The target is an HTH LytTR-type domain-containing protein from Carnobacteriaceae.

Target sequence: MKLILQENKNLKETIIDITYNVLDRRVKKIIEMVETQSVQLEGRKEEQFYLLNSSDIYYIESVDSLSFLYKESDVFESKEKLYILESILKESSFIRINKSTLLNMDYLESVYPLPNYRLGAKLKNKETLIISRHYLKDIKQYTKI

Starting minibinder: MEFEVNEKWTSPSGQEVFVKKIRFSESGNEIEIDFILDGKDYTLYLERDPETGKYKRAYYYNEEGNLRFLLMSIVYYMIKLVEEYANQ

Predicted structure:
Amino acid sequence: MKLILQENKNLKETIIDITYNVLDRRVKKIIEMVETQSVQLEGRKEEQFYLLNSSDIYYIESVDSLSFLYKESDVFESKEKLYILESILKESSFIRINKSTLLNMDYLESVYPLPNYRLGAKLKNKETLIISRHYLKDIKQYTKI
Amino acid sequence: MEFEVNEKWTSPSGQEVFVKKIRFSESGNEIEIDFILDGKDYTLYLERDPETGKYKRAYYYNEEGNLRFLLMSIVYYMIKLVEEYANQ
């Protein structure tokens, strides 16, 4: 796969032009990344502020009105409430899976049944989260399964 | 110093945690908590800043040996237990 970059300072927005012979899995993944909006989120860790790409965040948990952004090997605090983050991330791969959690569906590996009409969500890093009954329809709609 | 806890707790999201033991370092600022999550045994490593009293690191290793972080709801519960046993 060959990458060509051209700078044009007169453009108002970045243009991504993809030319392909076969619409294979690699090309589909690039298209998916472009169509799924990745946003920058501000995170705080040890009194320092970081700009985080939402595509690198596995999930977000709310505890006592504080939001925590989970990367593969780091956790950051966000000043934004969960419902605000849900709104910011609504055009991304993030879906609410219970009252306190937004999951990036790009990191979901599999689901399995749990008691009381819930599902366990197994992530690609082997962590597990709980999908509560109220949110099951949103998961099915996203996966088209 | 080591304490047997043997306490079951359910998080707001429905995660079930069983805390087995708490071990304090000699200084009391490095804490290990043995717990069960999803039927598997883990150890949480917790570091306390002696000057501020704040907990600045909380992590565990998964079955593959990779460093991971617990849900903060669980970490806050663990800290509550640590504070209870630190006063004994």

Nothing here was measured in a lab: all structures and effects on binding are computational predictions.

## Mutant 1: L71A and M72F

Would L71A and M72F together help or hurt the binder's interaction with the target? They are predicted to hurt badly. In the starting design, loop residue L71 rests against the target's Y59, E61 and L129. M72, in the first helix, lies against target F68 and hydrogen-bonds through its backbone to E61 and Y70. The mutant has no reliable bound pose. Shrinking one side chain while stiffening its neighbor may spoil the fit, though either could be responsible.

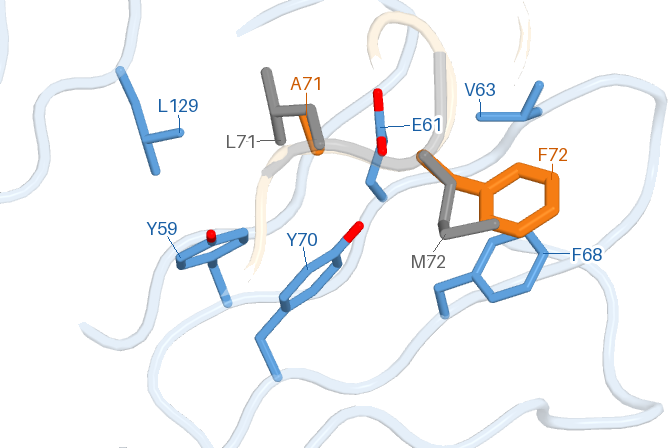
L71A and M72F laid onto the earlier pose near target Y59, E61, F68 and L129, with old side chains gray, new ones orange and target residues blue. Only one of the repeated predictions is pictured each time, with dashes for its possible hydrogen bonds; a bond that most other predictions lack is treated as absent in the text.

## Mutant 2: S13H and F69L

Would S13H with F69L loosen the binder's grip? Yes, modelled binding is far weaker. Both positions are in loops: S13 grazes the target's N98, S100 and I130, while F69 spreads across its Y70, S73, D74 and V75. No convincing complex emerges, so the damage cannot be traced to either substitution.

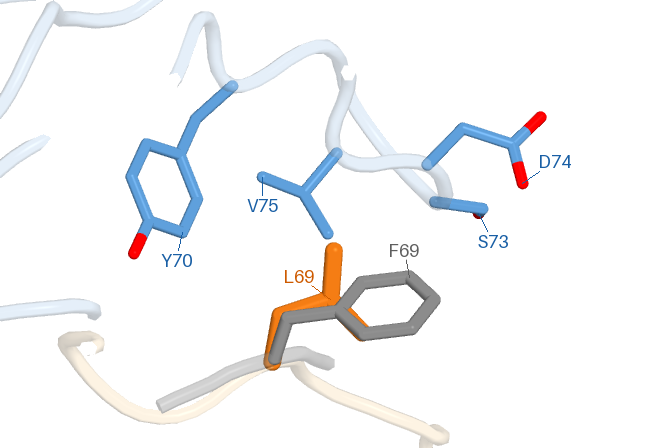
F69L beside target Y70, S73, D74 and V75.

## Mutant 3: E64S and L70F

Is it true that E64S and L70F would impair recognition of the target? True, predicted recognition suffers. The binder's E64 only brushes target K126, and L70 hydrogen-bonds to target Y70 through its backbone. Removing a charge near a lysine or crowding the loop with a ring could each matter, but the mutant's placement is too uncertain to tell.

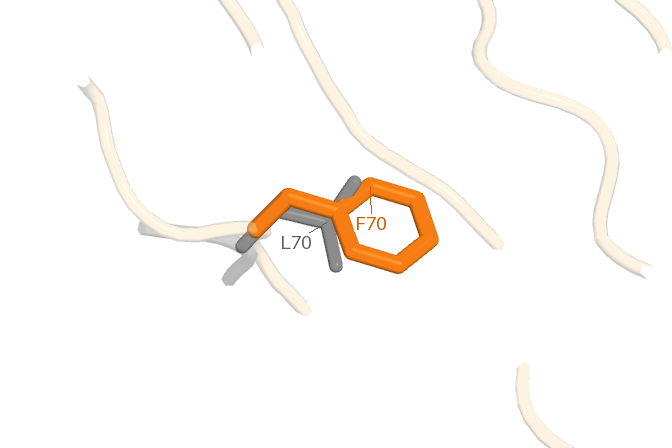
L70F, with no target residue close enough to be drawn.

## Mutant 4: D38F

Would D38F make the binder better? Probably, yes, according to the prediction. The aspartate in this loop hydrogen-bonds to target T128, whereas phenylalanine settles against both T128 and I130. Covering the nonpolar parts of these strand residues seems to be worth more than the hydrogen bond, which water could supply just as well. D38F goes into the working design.

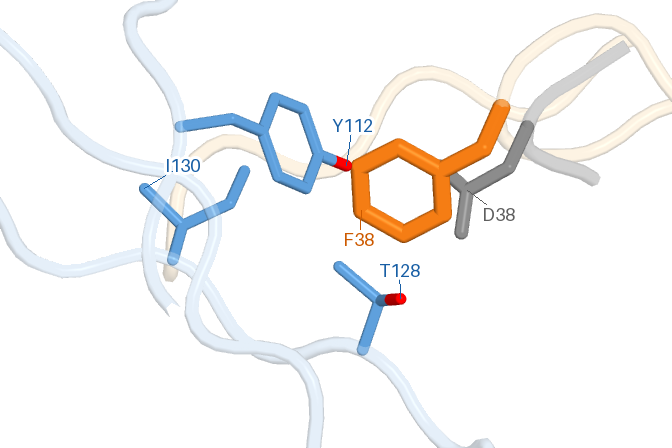
D38F near target Y112, T128 and I130.

## Mutant 5: F38Y and S73A

How do F38Y and S73A change affinity? They are expected to lower it. Tyrosine 38 still meets target T128 but loses I130. In the binder's helix, alanine 73 keeps the backbone hydrogen bond to target E61 but has no hydroxyl to make serine's second one. Two more hydrogen bonds vanish, from binder Q15 to the backbone of target T128 and from the L70 backbone to target Y70. Both substitutions give something up, so the blame cannot be divided.

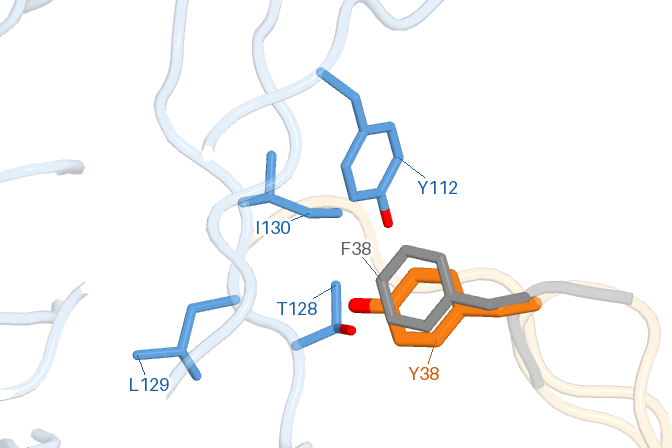
F38Y near target Y112, T128, L129 and I130.

## Mutant 6: L71F

Would L71F help or hurt? Neither, really, in the model. In the working design, L71 touches the target's Y59 and E61. The larger ring also reaches L129, and binder S73 picks up target V63. However, binder Q15 lets go of T128 and I130, and R68 loses its hydrogen bond to the backbone of target N125. Gains and losses may cancel, and leucine stays.

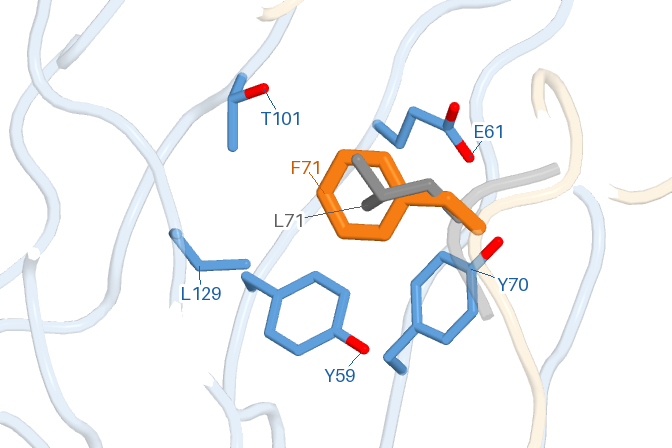
L71F among target Y59, E61, Y70, T101 and L129.

## Mutant 7: E64D and R68Y

Would E64D with R68Y weaken the binder's hold? Yes, the prediction is much poorer. E64 now leans on target K126, which the shorter aspartate hardly reaches. Tyrosine at strand position 68 preserves arginine's hydrogen bond to the N125 backbone and its contacts with N125 and E127, while binder F69 slips off target Y70. These modest changes do not fully explain the drop. Losing a positive charge near the target's E72 and E127 may contribute.

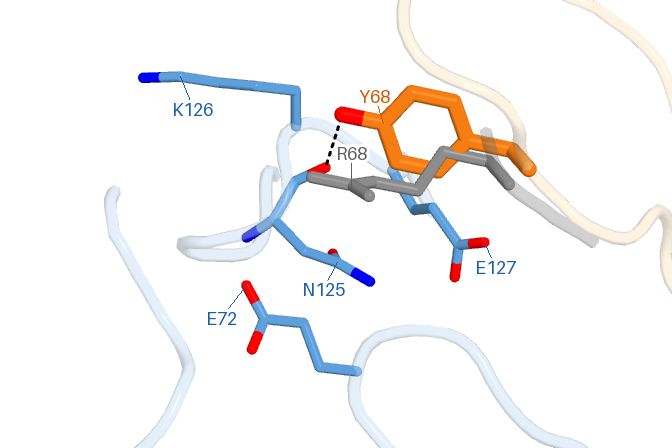
R68Y near target E72, N125, K126 and E127.

## Mutant 8: N66E

Is it true that N66E would impair recognition? Not true; computed recognition stays steady. The asparagine, on the same binder strand as R68, has no lasting contact with the target, and glutamate only skims K126. Such a glancing encounter between opposite charges probably offers little, and the working design is unchanged.

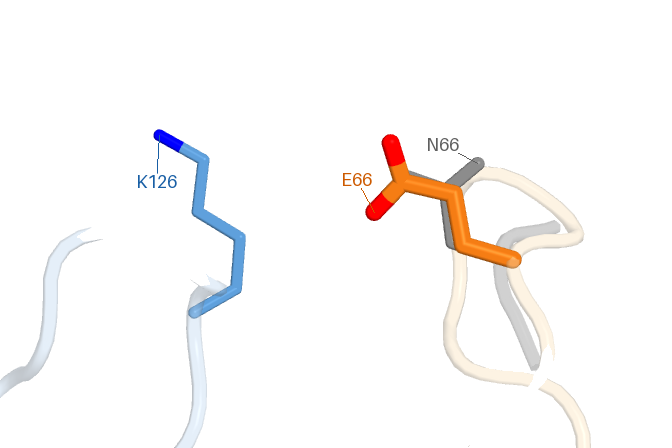
N66E near target K126.

## Mutant 9: K56R

Would K56R improve the binder? Probably not; predicted binding looks unchanged. Neither lysine nor arginine at this strand position makes steady contact with the target. Exchanging one positive side chain for another away from the interface has little to act on, and lysine stays.

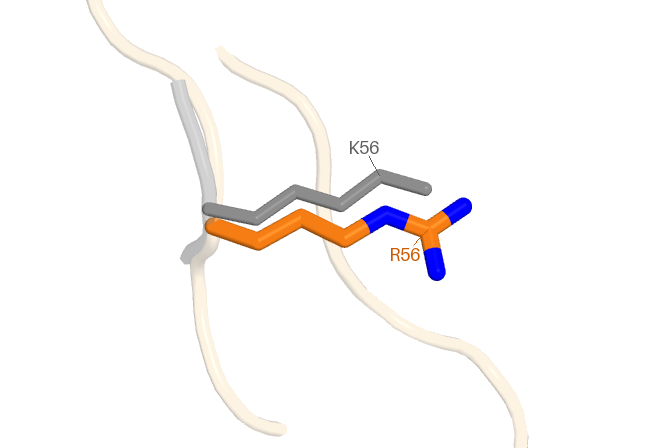
K56R, with no target residue near enough to be drawn.

## Mutant 10: L70P and M72F

What do L70P and M72F do to affinity? They are predicted to lower it sharply, leaving no dependable pose. Both original residues hydrogen-bond through their backbones to target Y70, and M72 also engages E61 and F68. Proline restricts the backbone and lacks an amide hydrogen, so it could disrupt this arrangement. But M72F also appears in mutant 1, and may be enough to cause the trouble.

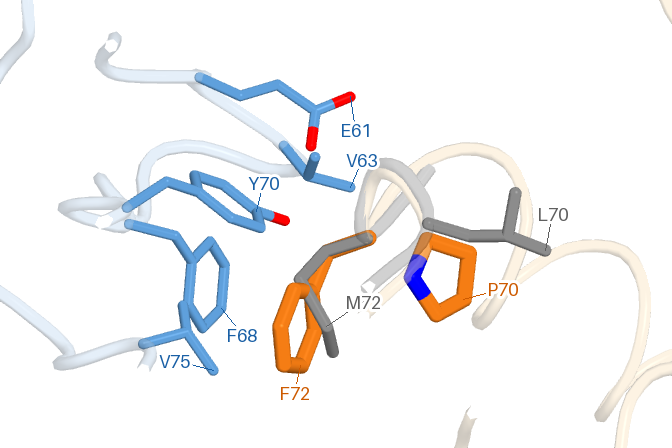
L70P and M72F near target E61, V63, F68, Y70 and V75.

## Mutant 11: M72Y and S73L

Would M72Y and S73L help or hurt? They hurt greatly in the model, which finds no trustworthy complex. Both original residues hold target E61 from the start of the binder's helix. Leucine cannot replace serine's side-chain hydrogen bond, and tyrosine may fit less easily against target F68 than flexible methionine does. Rings at position 72 keep accompanying poor results, though always alongside another substitution.

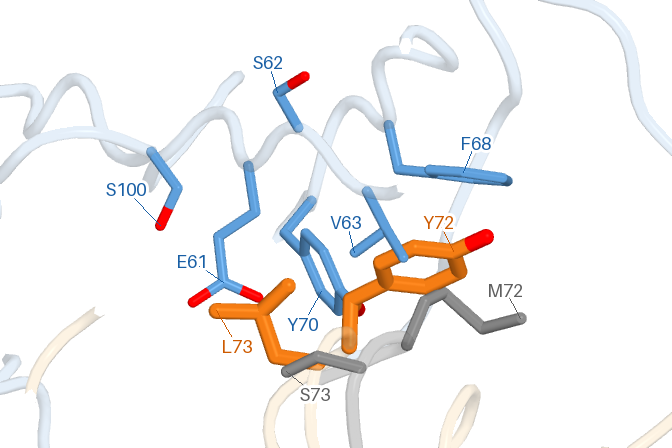
M72Y and S73L near target E61, V63, F68 and Y70.

## Mutant 12: R68T

Would R68T hurt the binder's grip? Yes, it is expected to weaken binding. Arginine lies along the target's N125 and E127 and hydrogen-bonds to the N125 backbone, while short threonine scarcely reaches either. Binder F69 and L70 also lose their contacts with target Y70. This single substitution suggests that arginine both grips the target and steadies the neighboring loop.

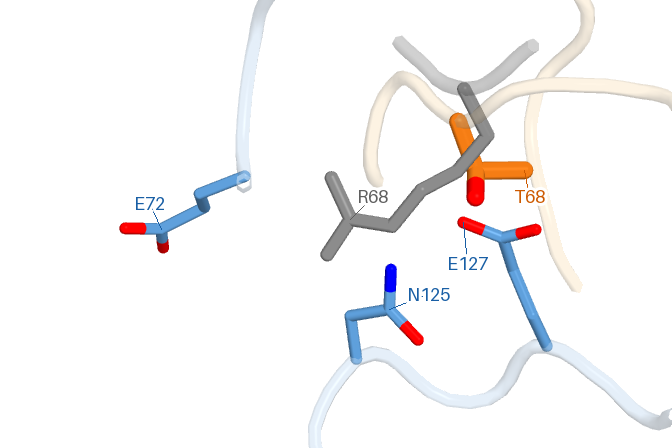
R68T near target E72, N125 and E127.

## Mutant 13: S13M

Is it true that S13M would impair recognition? True, by this prediction. Serine sits lightly beside the target's N98, S100, T101 and I130, and methionine presses against N98 alone. Binder R68 gains a salt bridge to target E72 but leaves E127. The contacts give no clear explanation, although a long, greasy side chain may suit this largely polar spot poorly.

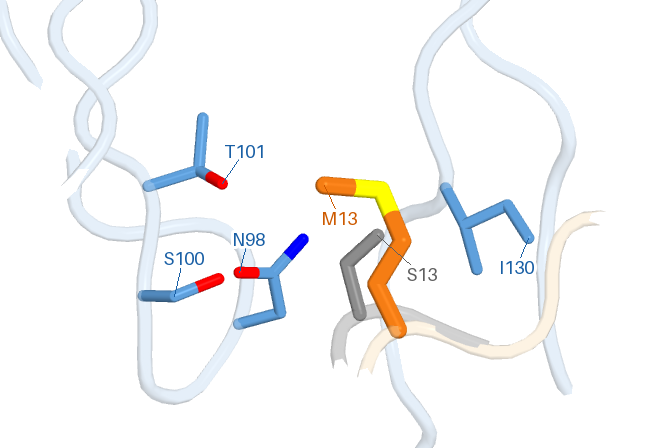
S13M near target N98, S100, T101 and I130.

## Mutant 14: L67I and L71F

Would L67I with L71F make a better binder? Probably, yes; modelled binding improves. At strand position 67, leucine has no steady target contact, while isoleucine just reaches E72 and S73. F71 extends leucine's contacts with target Y59 and E61 to T101 and L129, although binder Q15 loses T128 and I130.

Since L71F alone is neutral in the same design, L67I appears to make the difference, at least in this pairing. Its branched side chain favors strand geometry and may help position the following loop. Both substitutions join the working design.

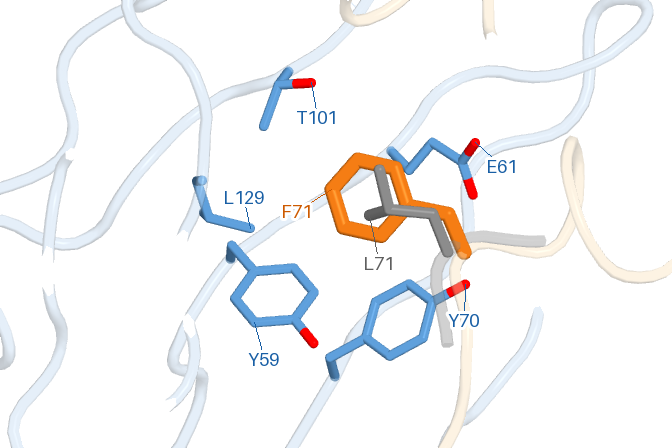
L71F among target Y59, E61, Y70, T101 and L129.

## Mutant 15: F69L and Y76W

How do F69L and Y76W change affinity? Predicted affinity falls steeply. Leucine 69 retains the target's D74 and V75 but gives up Y70 and S73. In the helix, tryptophan 76 expands from tyrosine's contact with target V63 to D64, L66 and F68 as well. Binder G14 gains a backbone hydrogen bond to target R118 and Q15 regains I130, while F71 loses T101.

More contact does not guarantee a better prediction. F69L, shared with mutant 2, is a suspect, but the bulky tryptophan could also shift the binder.

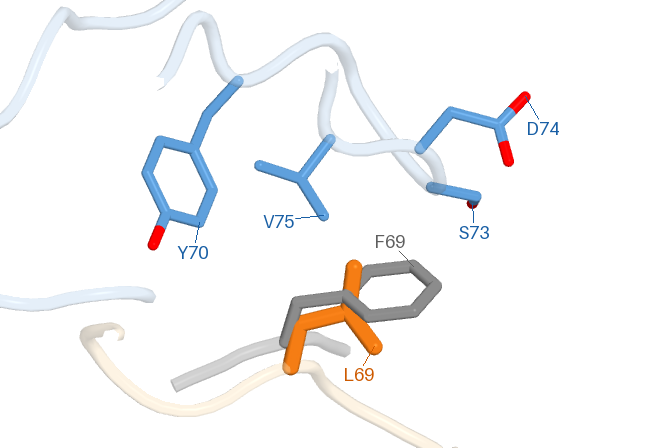
F69L beside target Y70, S73, D74 and V75.

## Mutant 16: S11A and N66E

Would S11A and N66E help or hurt? They are predicted to help. Neither strand position holds a steady target contact before or after. Elsewhere in the binder, S13 gains a backbone hydrogen bond to target N98, Q15 recovers its bond to the T128 backbone, and R68 settles against N125. The benefit therefore looks indirect. N66E is neutral in an earlier design, which hints at S11A without proving its role. Both are carried forward.

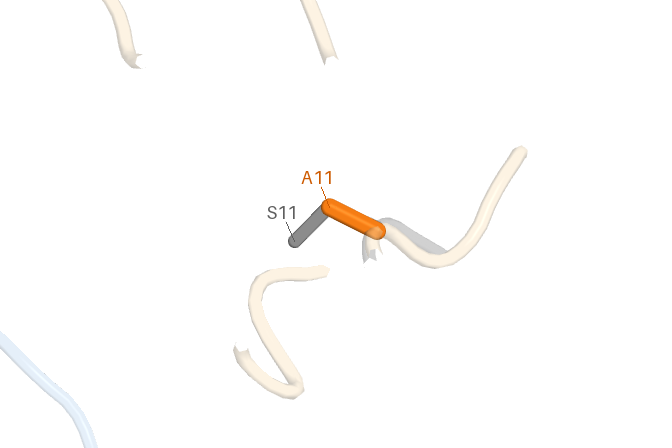
S11A, with no target residue close enough to be drawn.

## Mutant 17: F38V and L70M

Would F38V with L70M loosen the grip? Yes, computed binding is much weaker, and no credible pose remains. Valine may be too short to cover target T128 and I130 as F38 does. Methionine could in principle keep L70's backbone bond to target Y70, but might alter the loop's shape. The two effects cannot be separated.

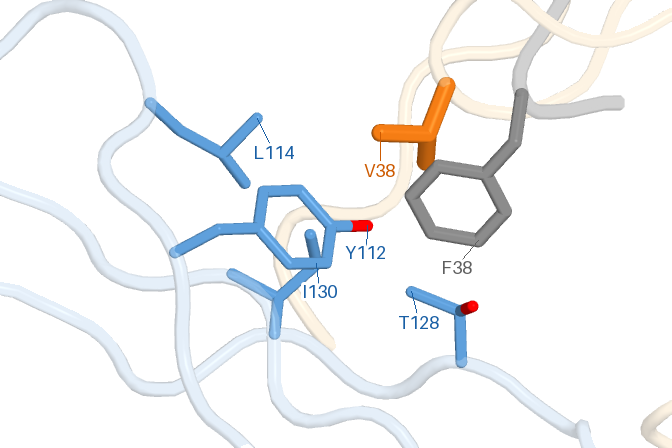
F38V near target Y112, L114, T128 and I130.

## Mutant 18: G14F and F38K

Is it true that G14F and F38K would impair recognition? True, and severely so in the prediction. Strand residue G14 only grazes target R118 and I130, whereas F14 lies against I130 and S132. Lysine 38 touches and hydrogen-bonds to T128 but abandons I130. The binder also loses the hydrogen bonds from S13 to N98 and from Q15 to T128. Replacing glycine may distort this stretch, and a charged side chain is probably a poor substitute for F38's ring.

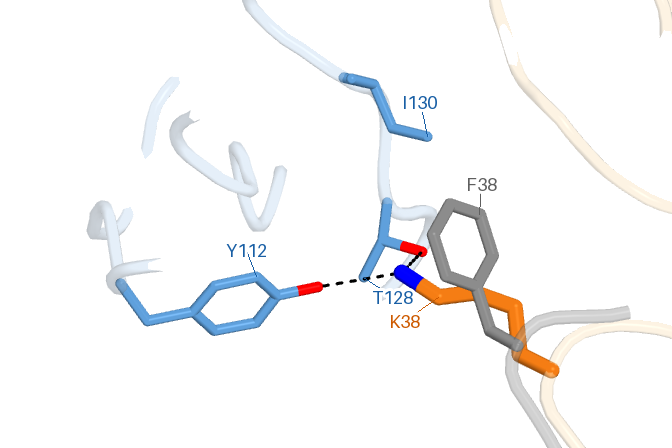
F38K near target Y112, T128 and I130.

## Mutant 19: L46M and F69K

Would L46M and F69K make the binder better? Probably, yes, the model suggests. Strand position 46 makes no steady target contact with either side chain. Lysine 69 loses the target's S73 but keeps Y70, D74 and V75. Binder I67 now rests on target S73 and hydrogen-bonds to it through its backbone, and R68 forms a salt bridge with E72, though Q15 loses its bond to T128.

Lysine's long carbon chain may stand in for the ring while its charge complements the acidic surroundings. L46M could contribute through the binder's fold, so neither gets sole credit. Both are kept.

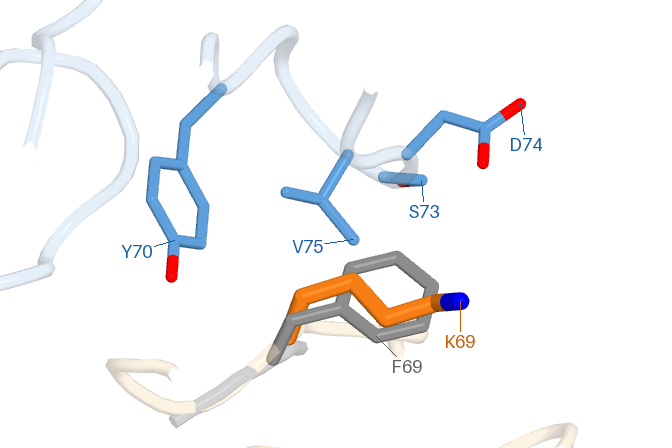
F69K beside target Y70, S73, D74 and V75.

## The final design

The best design overall is mutant 19, which carries S11A, D38F, L46M, N66E, L67I, F69K and L71F. Its predicted binding is far better than the starting design's, and its interface is modelled with confidence.

Final sequence: MEFEVNEKWTAPSGQEVFVKKIRFSESGNEIEIDFILFGKDYTLYMERDPETGKYKRAYYYNEEGEIRKLFMSIVYYMIKLVEEYANQ

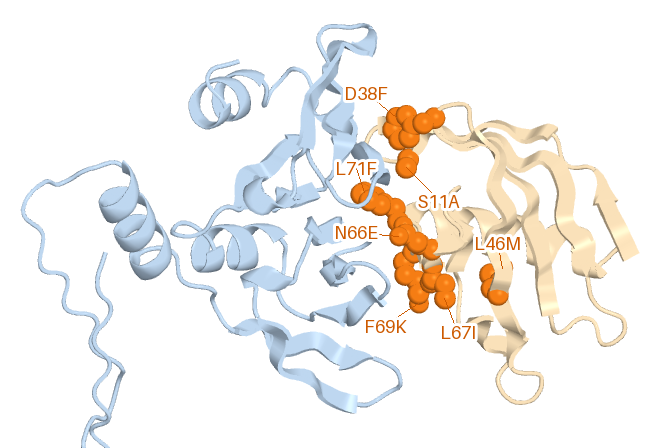
The final complex, with the target pale blue, the binder pale orange and side chains that differ from the start shown as orange spheres.

## What this target wants

The predictions favor an interface built on binder residues 67 to 73, whose backbone hydrogen-bonds to the target's S73, Y70 and E61. They favor branched isoleucine at 67 and long, positive side chains at 68 and 69, facing a surface that includes E72, D74 and E127. Position 71 accepts leucine or phenylalanine against Y59 and E61. The best models retain leucine at 70, flexible methionine at 72 against target F68, serine at 73 for its hydrogen bond to E61, and tyrosine at 76 against V63 and F68.

Beyond that stretch, the predictions favor phenylalanine at binder position 38 to cover target T128 and I130, a small serine at 13 beside N98, and retaining glutamate at 64 next to K126.

The clearest things to avoid, each predicted to hurt on its own, are threonine at 68 and methionine at 13. Rings at 72, leucine at 69, and replacements for G14, F38, L70 or S73 also accompany poorer predictions, but only in pairs, so those warnings are less certain.